Interviewer: The target is a PqqD family protein of the HPr-rel-A system from Neptunomonas qingdaonensis: MCLINMVDDSSSVFYSSVINMSTALVSIFDDMAVVHEPECDKVRVLSKSVVTVLDYLNRGNKAEDQMLELIGKYCLSLSVHEKNQDESKAYLQHLIEQGIIKKLHDSL

The starting nanobody is: QVQLQESGGGLVQPGGSLRLSCAASGDISGLVSMGWYRQSPGKQRELVATIYGSGTTAHVYSVKGRFTISRENAKNAWYLQMNSLKPEDTGVYYCHADFLGGGESWGQGTQVTVSS

Predicted complex (target, then binder):
């Protein structure tokens, strides 16, 4: 009984982009980007910072600490020496609620 | 630590073409994006085009259909093909790279002059 619970504690939470950035058409206007997903004919207006984060997710799913670093740098303009996990976590949750990042659970 | 060197600028007639090249030396681990910016006389430096680590490209609307950014991974190089050049494209063009674990790198710039 106890051994099963110890193995399950090693599971990880990862994040991925809902938008397939490799097929998206991106046009930039000042600080904003128009992102067109041609397969589903969706158009979104996102900040350039969010586009950068979504592209990085397109290279592979990211763990929470990597997500907080990305969001801190690009979405909150935090320096490398500043770690504000509460603001970064809130921003990550905001992106999930907007349906542009999804949270994944792997059951090894 | 990453050094960027631009080349390919010059004087060209309206309607002409140029191809800018940027070569990176050093460790490009953690690269987030690469791009081109330009600065016209009396104006601030502005983005022209970006290519992300995934290969996704983004162009500002004013150059859409005329400029194309591309990348050659084996050479750590990226390019800006500029077609149908206009006098308003005149300026200093800078290559740029951005890294997750570090800051950003800029080239020294290459002059593009579009004049008859």
């Amino acid at each position: 009984m106890c051994l099963i619970n110890m193995v399950d504690d090693s599971s990880s939470v990862f994040y991925s982009s809902v938008i397939n950035m490799s097929t998206a058409l991106v046009s930039i206007f000042d600080d904003m980007a128009v992102v067109h997903e041609p397969e589903c004919d969706k158009v979104r207006v996102l900040s350039k910072s969010v586009v950068t984060v979504l592209d990085y997710l397109n290279r592979g799913n990211k763990a929470e600490d990597q997500m907080l670093e990305l969001i801190g740098k690009y979405c909150l303009s935090l320096s490398v020496h500043e770690k504000n996990q509460d603001e970064s976590k809130a921003y990550l949750q905001h992106l999930i609620e907007q349906g542009i990042i999804k949270k994944l659970h792997d059951s090894l | 630590q990453v050094q960027l060197q631009e080349s390919g600028g010059g004087l060209v007639q309206p309607g002409g073409s140029l191809r800018l090249s940027c070569a990176a030396s050093g460790d490009i681990s953690g690269l987030v994006s690469m791009g081109w910016y330009r600065q016209s006389p009396g104006k601030q430096r502005e983005l022209v085009a970006t290519i992300y680590g995934s290969g996704t490209t983004a162009h500002v609307y004013s150059v859409k259909g005329r400029f194309t950014i591309s990348r050659e991974n084996a050479k750590n190089a990226w390019y800006l093909q500029m077609n149908s050049l206009k006098p308003e494209d005149t300026g200093v063009y800078y290559c740029h790279a951005d890294f997750l674990g570090g800051g950003e790198s800029w080239g020294q710039g290459t002059q593009v002059t579009v004049s008859s």

How does it sit?

Designer: Numbering each chain sequentially, CDR2 and nearby framework residues lie along the target's Val26 to Phe29 strand and its Val51 to Asp55 helical stretch. CDR1 reaches target Arg59, and CDR3 meets target Lys73 and Tyr74. All structures and effects on binding here are computed estimates, not measurements.

Interviewer: Binder Leu31 hydrogen-bonds through its backbone to target Arg59. Binder Leu100 does likewise to target Lys73 and rests against Tyr56, Glu69 and Leu70. Is L31I/L100D an improvement or a regression?

Designer: A predicted regression, with no reliable pose to show why. The start remains the parent sequence.

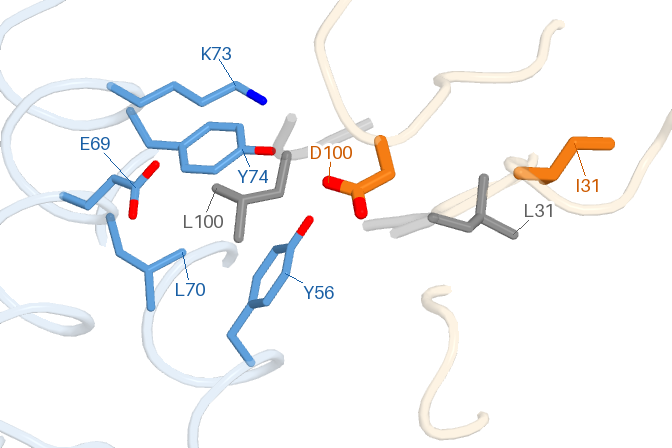
L31I/L100D, with old side chains gray, new ones orange, and target residues, including Tyr56 and Lys73, blue. The close-ups each come from a single predicted structure, whose polar contacts are dashed; some don't hold up in repeat predictions, and the text doesn't count them.

Interviewer: Binder Thr56 hydrogen-bonds to target Met21's backbone, and binder Thr57 grazes target Val26. Does T56V/T57P/L100D improve affinity?

Designer: Yes, predicted affinity improves, and this becomes the parent sequence. Binder Val56 lies against target Met21, a plausible hydrophobic match, while the proline still grazes Val26. Binder Asp100 only brushes target Tyr56, Lys73 and Tyr74. Binder Ser54 gains a hydrogen bond to target Asn58, and binder Asp98 loses target Tyr74. No single mutation can take the credit.

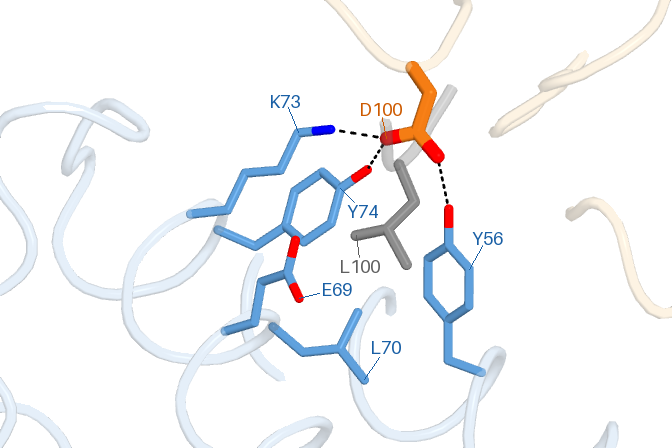
L100D beside target Tyr56, Lys73 and Tyr74.

Interviewer: Binder Gly53's backbone bonds to target Asp55, and binder Pro57 skims target Val26. Would G53R/P57M make binding worse or better?

Designer: Much worse in the prediction, with no dependable pose. Arginine may not fit where glycine sits.

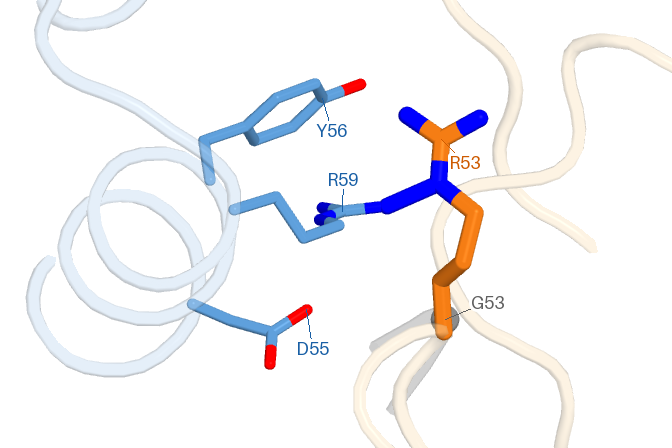
G53R near target Asp55, Tyr56 and Arg59.

Interviewer: Y52E/D100T replaces a ring lying on target Val51, Thr52 and Asp55, plus the lightly engaged aspartate. Improvement or regression?

Designer: A large computed regression. The placement is uncertain, but glutamate would sacrifice ring packing and might repel target Asp55.

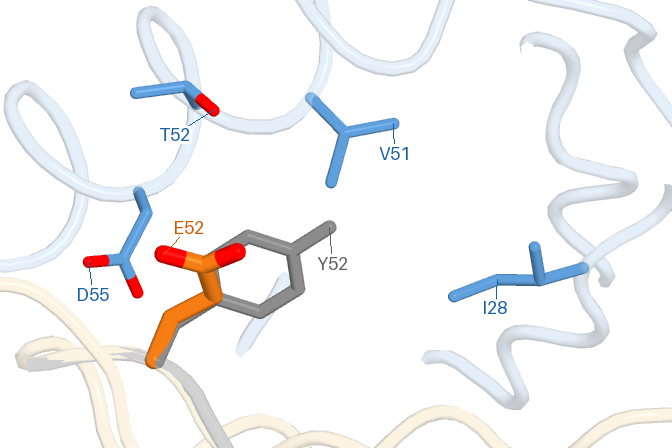
Y52E overlaid on the parent's pose, near target Val51, Thr52 and Asp55.

Interviewer: Binder Ser54 hydrogen-bonds to target Asp55 and Asn58, and binder Gly101 brushes target Lys73. Does changing both with the tyrosine, as Y52N/S54V/G101A, raise affinity?

Designer: No, predicted affinity drops sharply, and no clear pose emerges. Losing both the ring and the serine hydroxyl probably weakens contact with the helix.

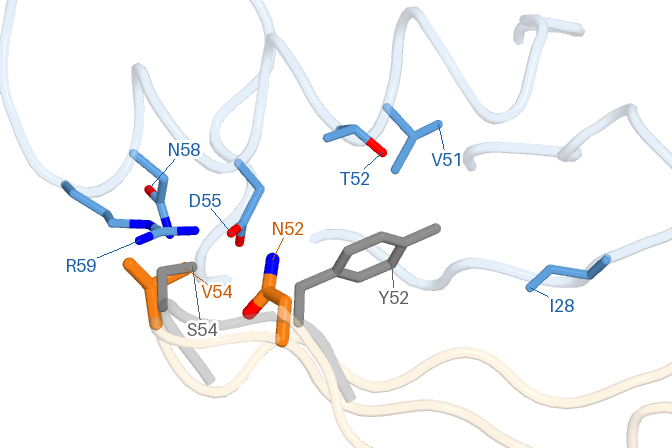
S54V and Y52N overlaid on the parent's pose, near target Val51, Asp55 and Asn58.

Interviewer: Binder Thr50 just reaches target Ile28. Would T50V/Y52M/G53S, which also alters two contacts with target Asp55, hurt or help?

Designer: It is expected to hurt badly, leaving the pose unresolved. Flexible methionine may substitute poorly for a flat ring, though either other mutation could contribute.

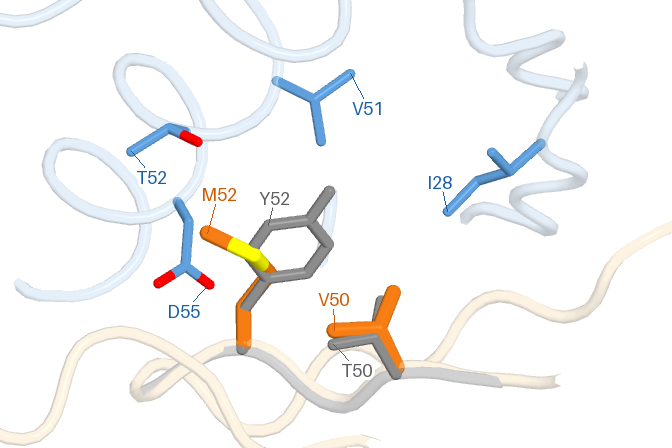
Y52M and T50V overlaid on the parent's pose, near target Ile28, Val51 and Asp55.

Interviewer: Binder Val32 lightly touches target Thr52, Tyr56, Arg59 and Tyr74. Is V32M/G53A, again replacing the glycine at target Asp55, a gain or a loss?

Designer: A large predicted loss, without a trustworthy pose. Both side chains grow, so crowding is plausible.

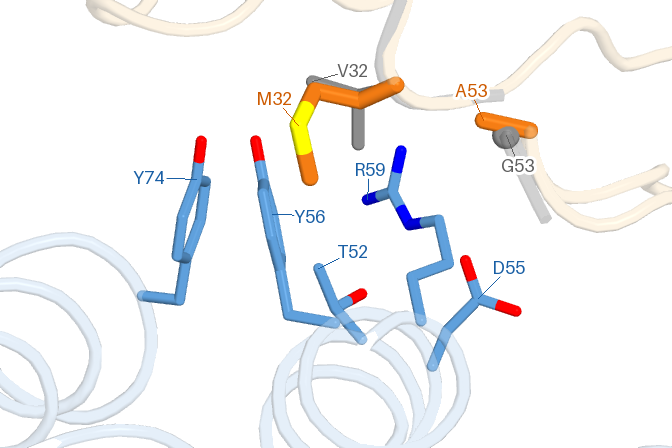
V32M/G53A near target Asp55, Tyr56 and Arg59.

Interviewer: V32F/A58Y changes that valine and an alanine nestled against target Val26 and Ile28. Does affinity improve?

Designer: No, modelled affinity falls steeply. No pose is convincing, but these spaces may be too tight for aromatic rings.

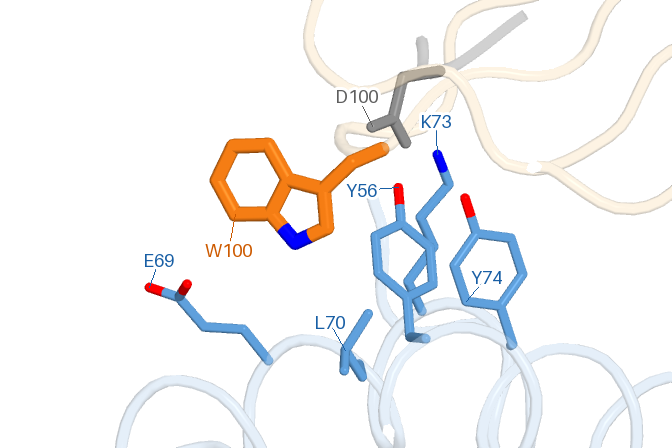
D100W near target Tyr56, Lys73 and Tyr74.

Interviewer: Ahead of that variant in order comes Y52L/D100W, replacing the ring on target Val51 and the aspartate brushing target Lys73. Would it bind worse or better?

Designer: Far worse, by prediction, with no settled pose. Leucine may not reproduce the ring's packing, and tryptophan may be too bulky. Neither it nor the subsequent V32F/A58Y is carried forward.

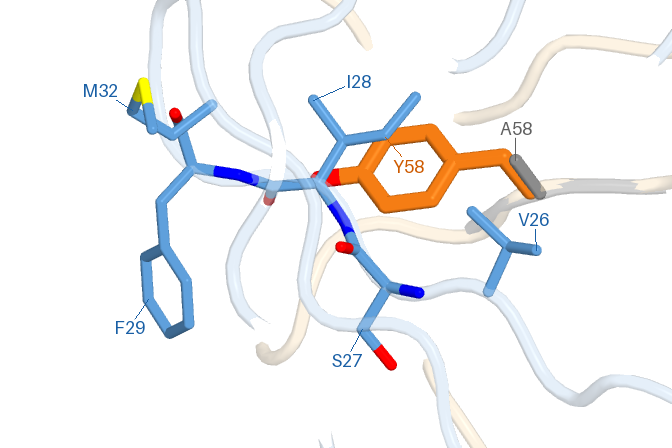
A58Y overlaid on the parent's pose, near target Val26, Ile28 and Phe29.

Interviewer: G53D/S54T changes the pair that hydrogen-bonds to target Asp55. Improvement or regression?

Designer: A severe predicted regression. The geometry is uncertain, but aspartate could repel target Asp55, and threonine's branch could crowd the turn.

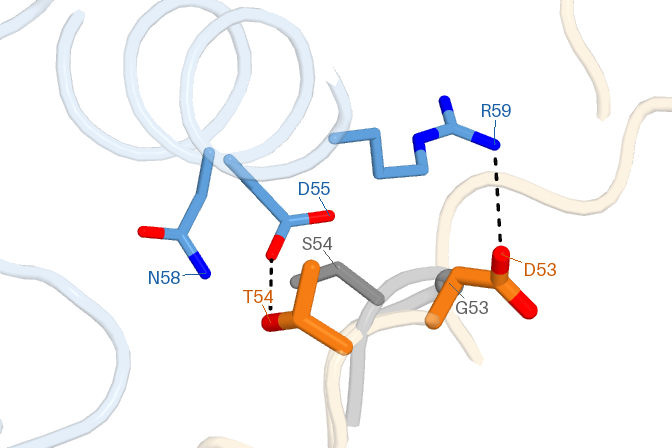
G53D/S54T near target Asp55, Asn58 and Arg59.

Interviewer: Binder Gly30 and Ser33 make no lasting target contact. Does G30N/S33D improve affinity?

Designer: Yes, predicted affinity rises greatly, making this the parent sequence. Neither new residue touches the target consistently, so their contacts don't explain it. They might favor a useful CDR1 shape.

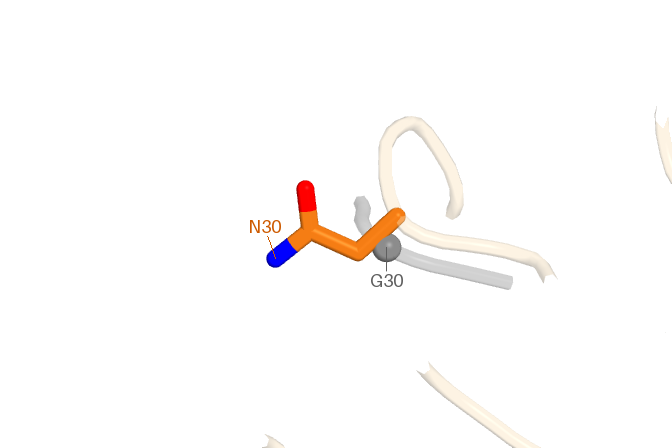
G30N, with no target residue close enough to draw.

Interviewer: N30G/Y52F reverts that asparagine and removes the hydroxyl from the ring against target Val51 and Asp55. Worse or better?

Designer: Worse, as modelled. Phenylalanine keeps the packing and adds target Thr52, the glycine grazes target Tyr56, and binder Asp33 gains a salt bridge to target Lys48. However, binder Val32 loses its backbone bond to target Arg59. Either a looser CDR1 or the missing hydroxyl could be responsible.

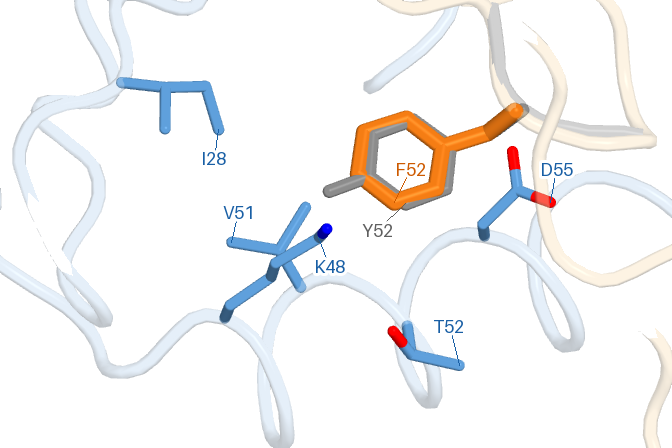
Y52F near target Lys48, Val51, Thr52 and Asp55.

Interviewer: In this parent sequence, binder Asp100 forms a salt bridge with target Lys73 and a hydrogen bond with Tyr74. Binder Val56 meets target Met21, and binder Gly103 has no steady partner. Is V56I/D100L/G103A an advance or a setback?

Designer: A major predicted setback. Isoleucine keeps target Met21, alanine brushes target Lys73, and leucine returns to target Tyr56, Glu69 and Leu70. Binder Asp98 takes over the polar contacts, but CDR2 loses hydrogen bonds to target Asn58 and Val26, which may outweigh the regained packing.

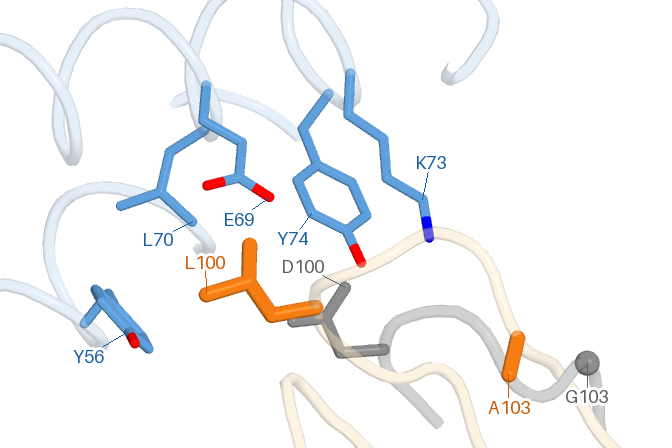
D100L and G103A near target Tyr56, Leu70 and Lys73.

Interviewer: Y52K/A58Y replaces the ring on target Val51 and the alanine on target Val26 and Ile28. Does affinity rise?

Designer: No, computed affinity plunges, with no credible pose. Any attraction between lysine and target Asp55 apparently cannot offset lost packing or crowding at the strand.

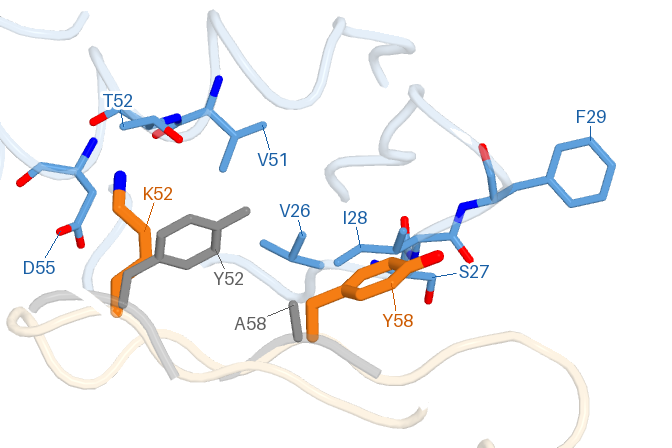
Y52K/A58Y overlaid on the parent's pose, near target Val26, Ile28 and Asp55.

Interviewer: The binder's own Ile28 has no stable target contact, while its Leu31 backbone bonds to target Arg59. Would I28L/L31I bind worse or better?

Designer: Better, by prediction, and it becomes the parent sequence. Contacts at both positions are unchanged, so they offer no explanation.

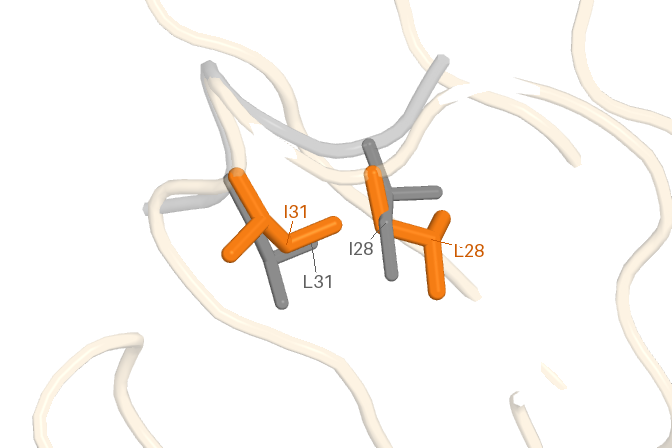
I28L/L31I, with no target residue near enough to draw.

Interviewer: Binder Val56 and Pro57 touch target Met21 and Val26, and binder His59 pairs backbones with target Val26 and Ile28. Is V56Y/P57D/H59I an improvement or a regression?

Designer: A large predicted regression, with no reliable placement. Added bulk and the loss of proline's rigidity might disturb the strand pairing.

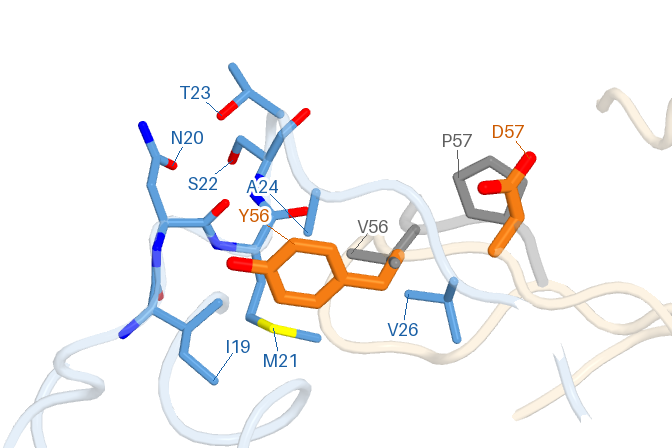
V56Y and P57D overlaid on the parent's pose, near target Met21, Ala24 and Val26.

Interviewer: G55H/D100Y replaces a glycine skimming target Asp55 and the aspartate holding target Lys73 and Tyr74. Does affinity improve?

Designer: No, expected affinity falls heavily, and the pose is undetermined. Tyrosine cannot form that salt bridge, and histidine may strain the turn.

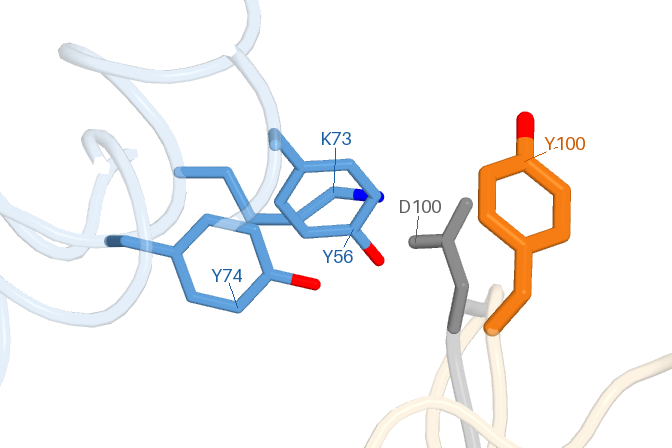
D100Y overlaid on the parent's pose, near target Tyr56, Lys73 and Tyr74.

Interviewer: S54G/V56Q replaces the serine bonded to target Asp55 and Asn58 and the valine against target Met21. Worse or better?

Designer: Much worse, as computed. Glycine bonds to both serine partners through its backbone, while glutamine contacts target Met21 and Val26 and bonds to target Ala24's backbone. These apparently cannot replace the hydroxyl and a compact hydrophobic group.

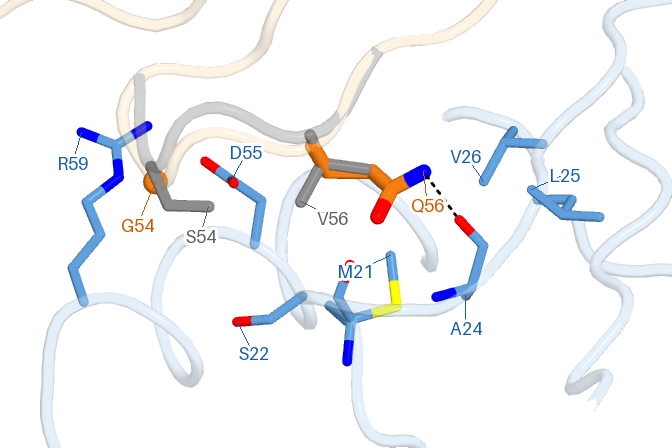
S54G/V56Q near target Met21, Ala24, Val26 and Asp55.

Interviewer: Which design comes out best?

Designer: The one carrying I28L/G30N/L31I/S33D/T56V/T57P/L100D, predicted to bind far better than the start, with a confidently modelled interface: QVQLQESGGGLVQPGGSLRLSCAASGDLSNIVDMGWYRQSPGKQRELVATIYGSGVPAHVYSVKGRFTISRENAKNAWYLQMNSLKPEDTGVYYCHADFDGGGESWGQGTQVTVSS

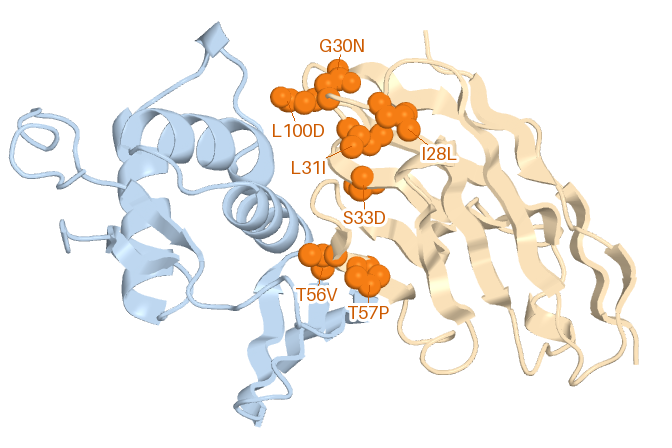
The final complex, with the target pale blue, the binder pale orange and side chains differing from the start as orange spheres.

Interviewer: What does this target want from a binder?

Designer: The predictions favor a CDR2 that grips both helix and strand. On the binder, that means aromatic Tyr52, tiny Gly53 and the Ser54 hydroxyl around target Asp55, with compact, hydrophobic Val56 against target Met21. Small binder Ala58 fits against target Val26 and Ile28, while binder His59 and Tyr61 pair backbones with that strand. They also favor acidic binder Asp100 facing target Lys73 and Tyr74, and a CDR1 bearing Asn30 and Asp33 whose backbone reaches target Arg59.

They disfavor variants that replace binder Tyr52, Gly53 or Ser54, or enlarge binder positions 32 and 58. Since the mutations come in groups, each single-position preference remains an inference.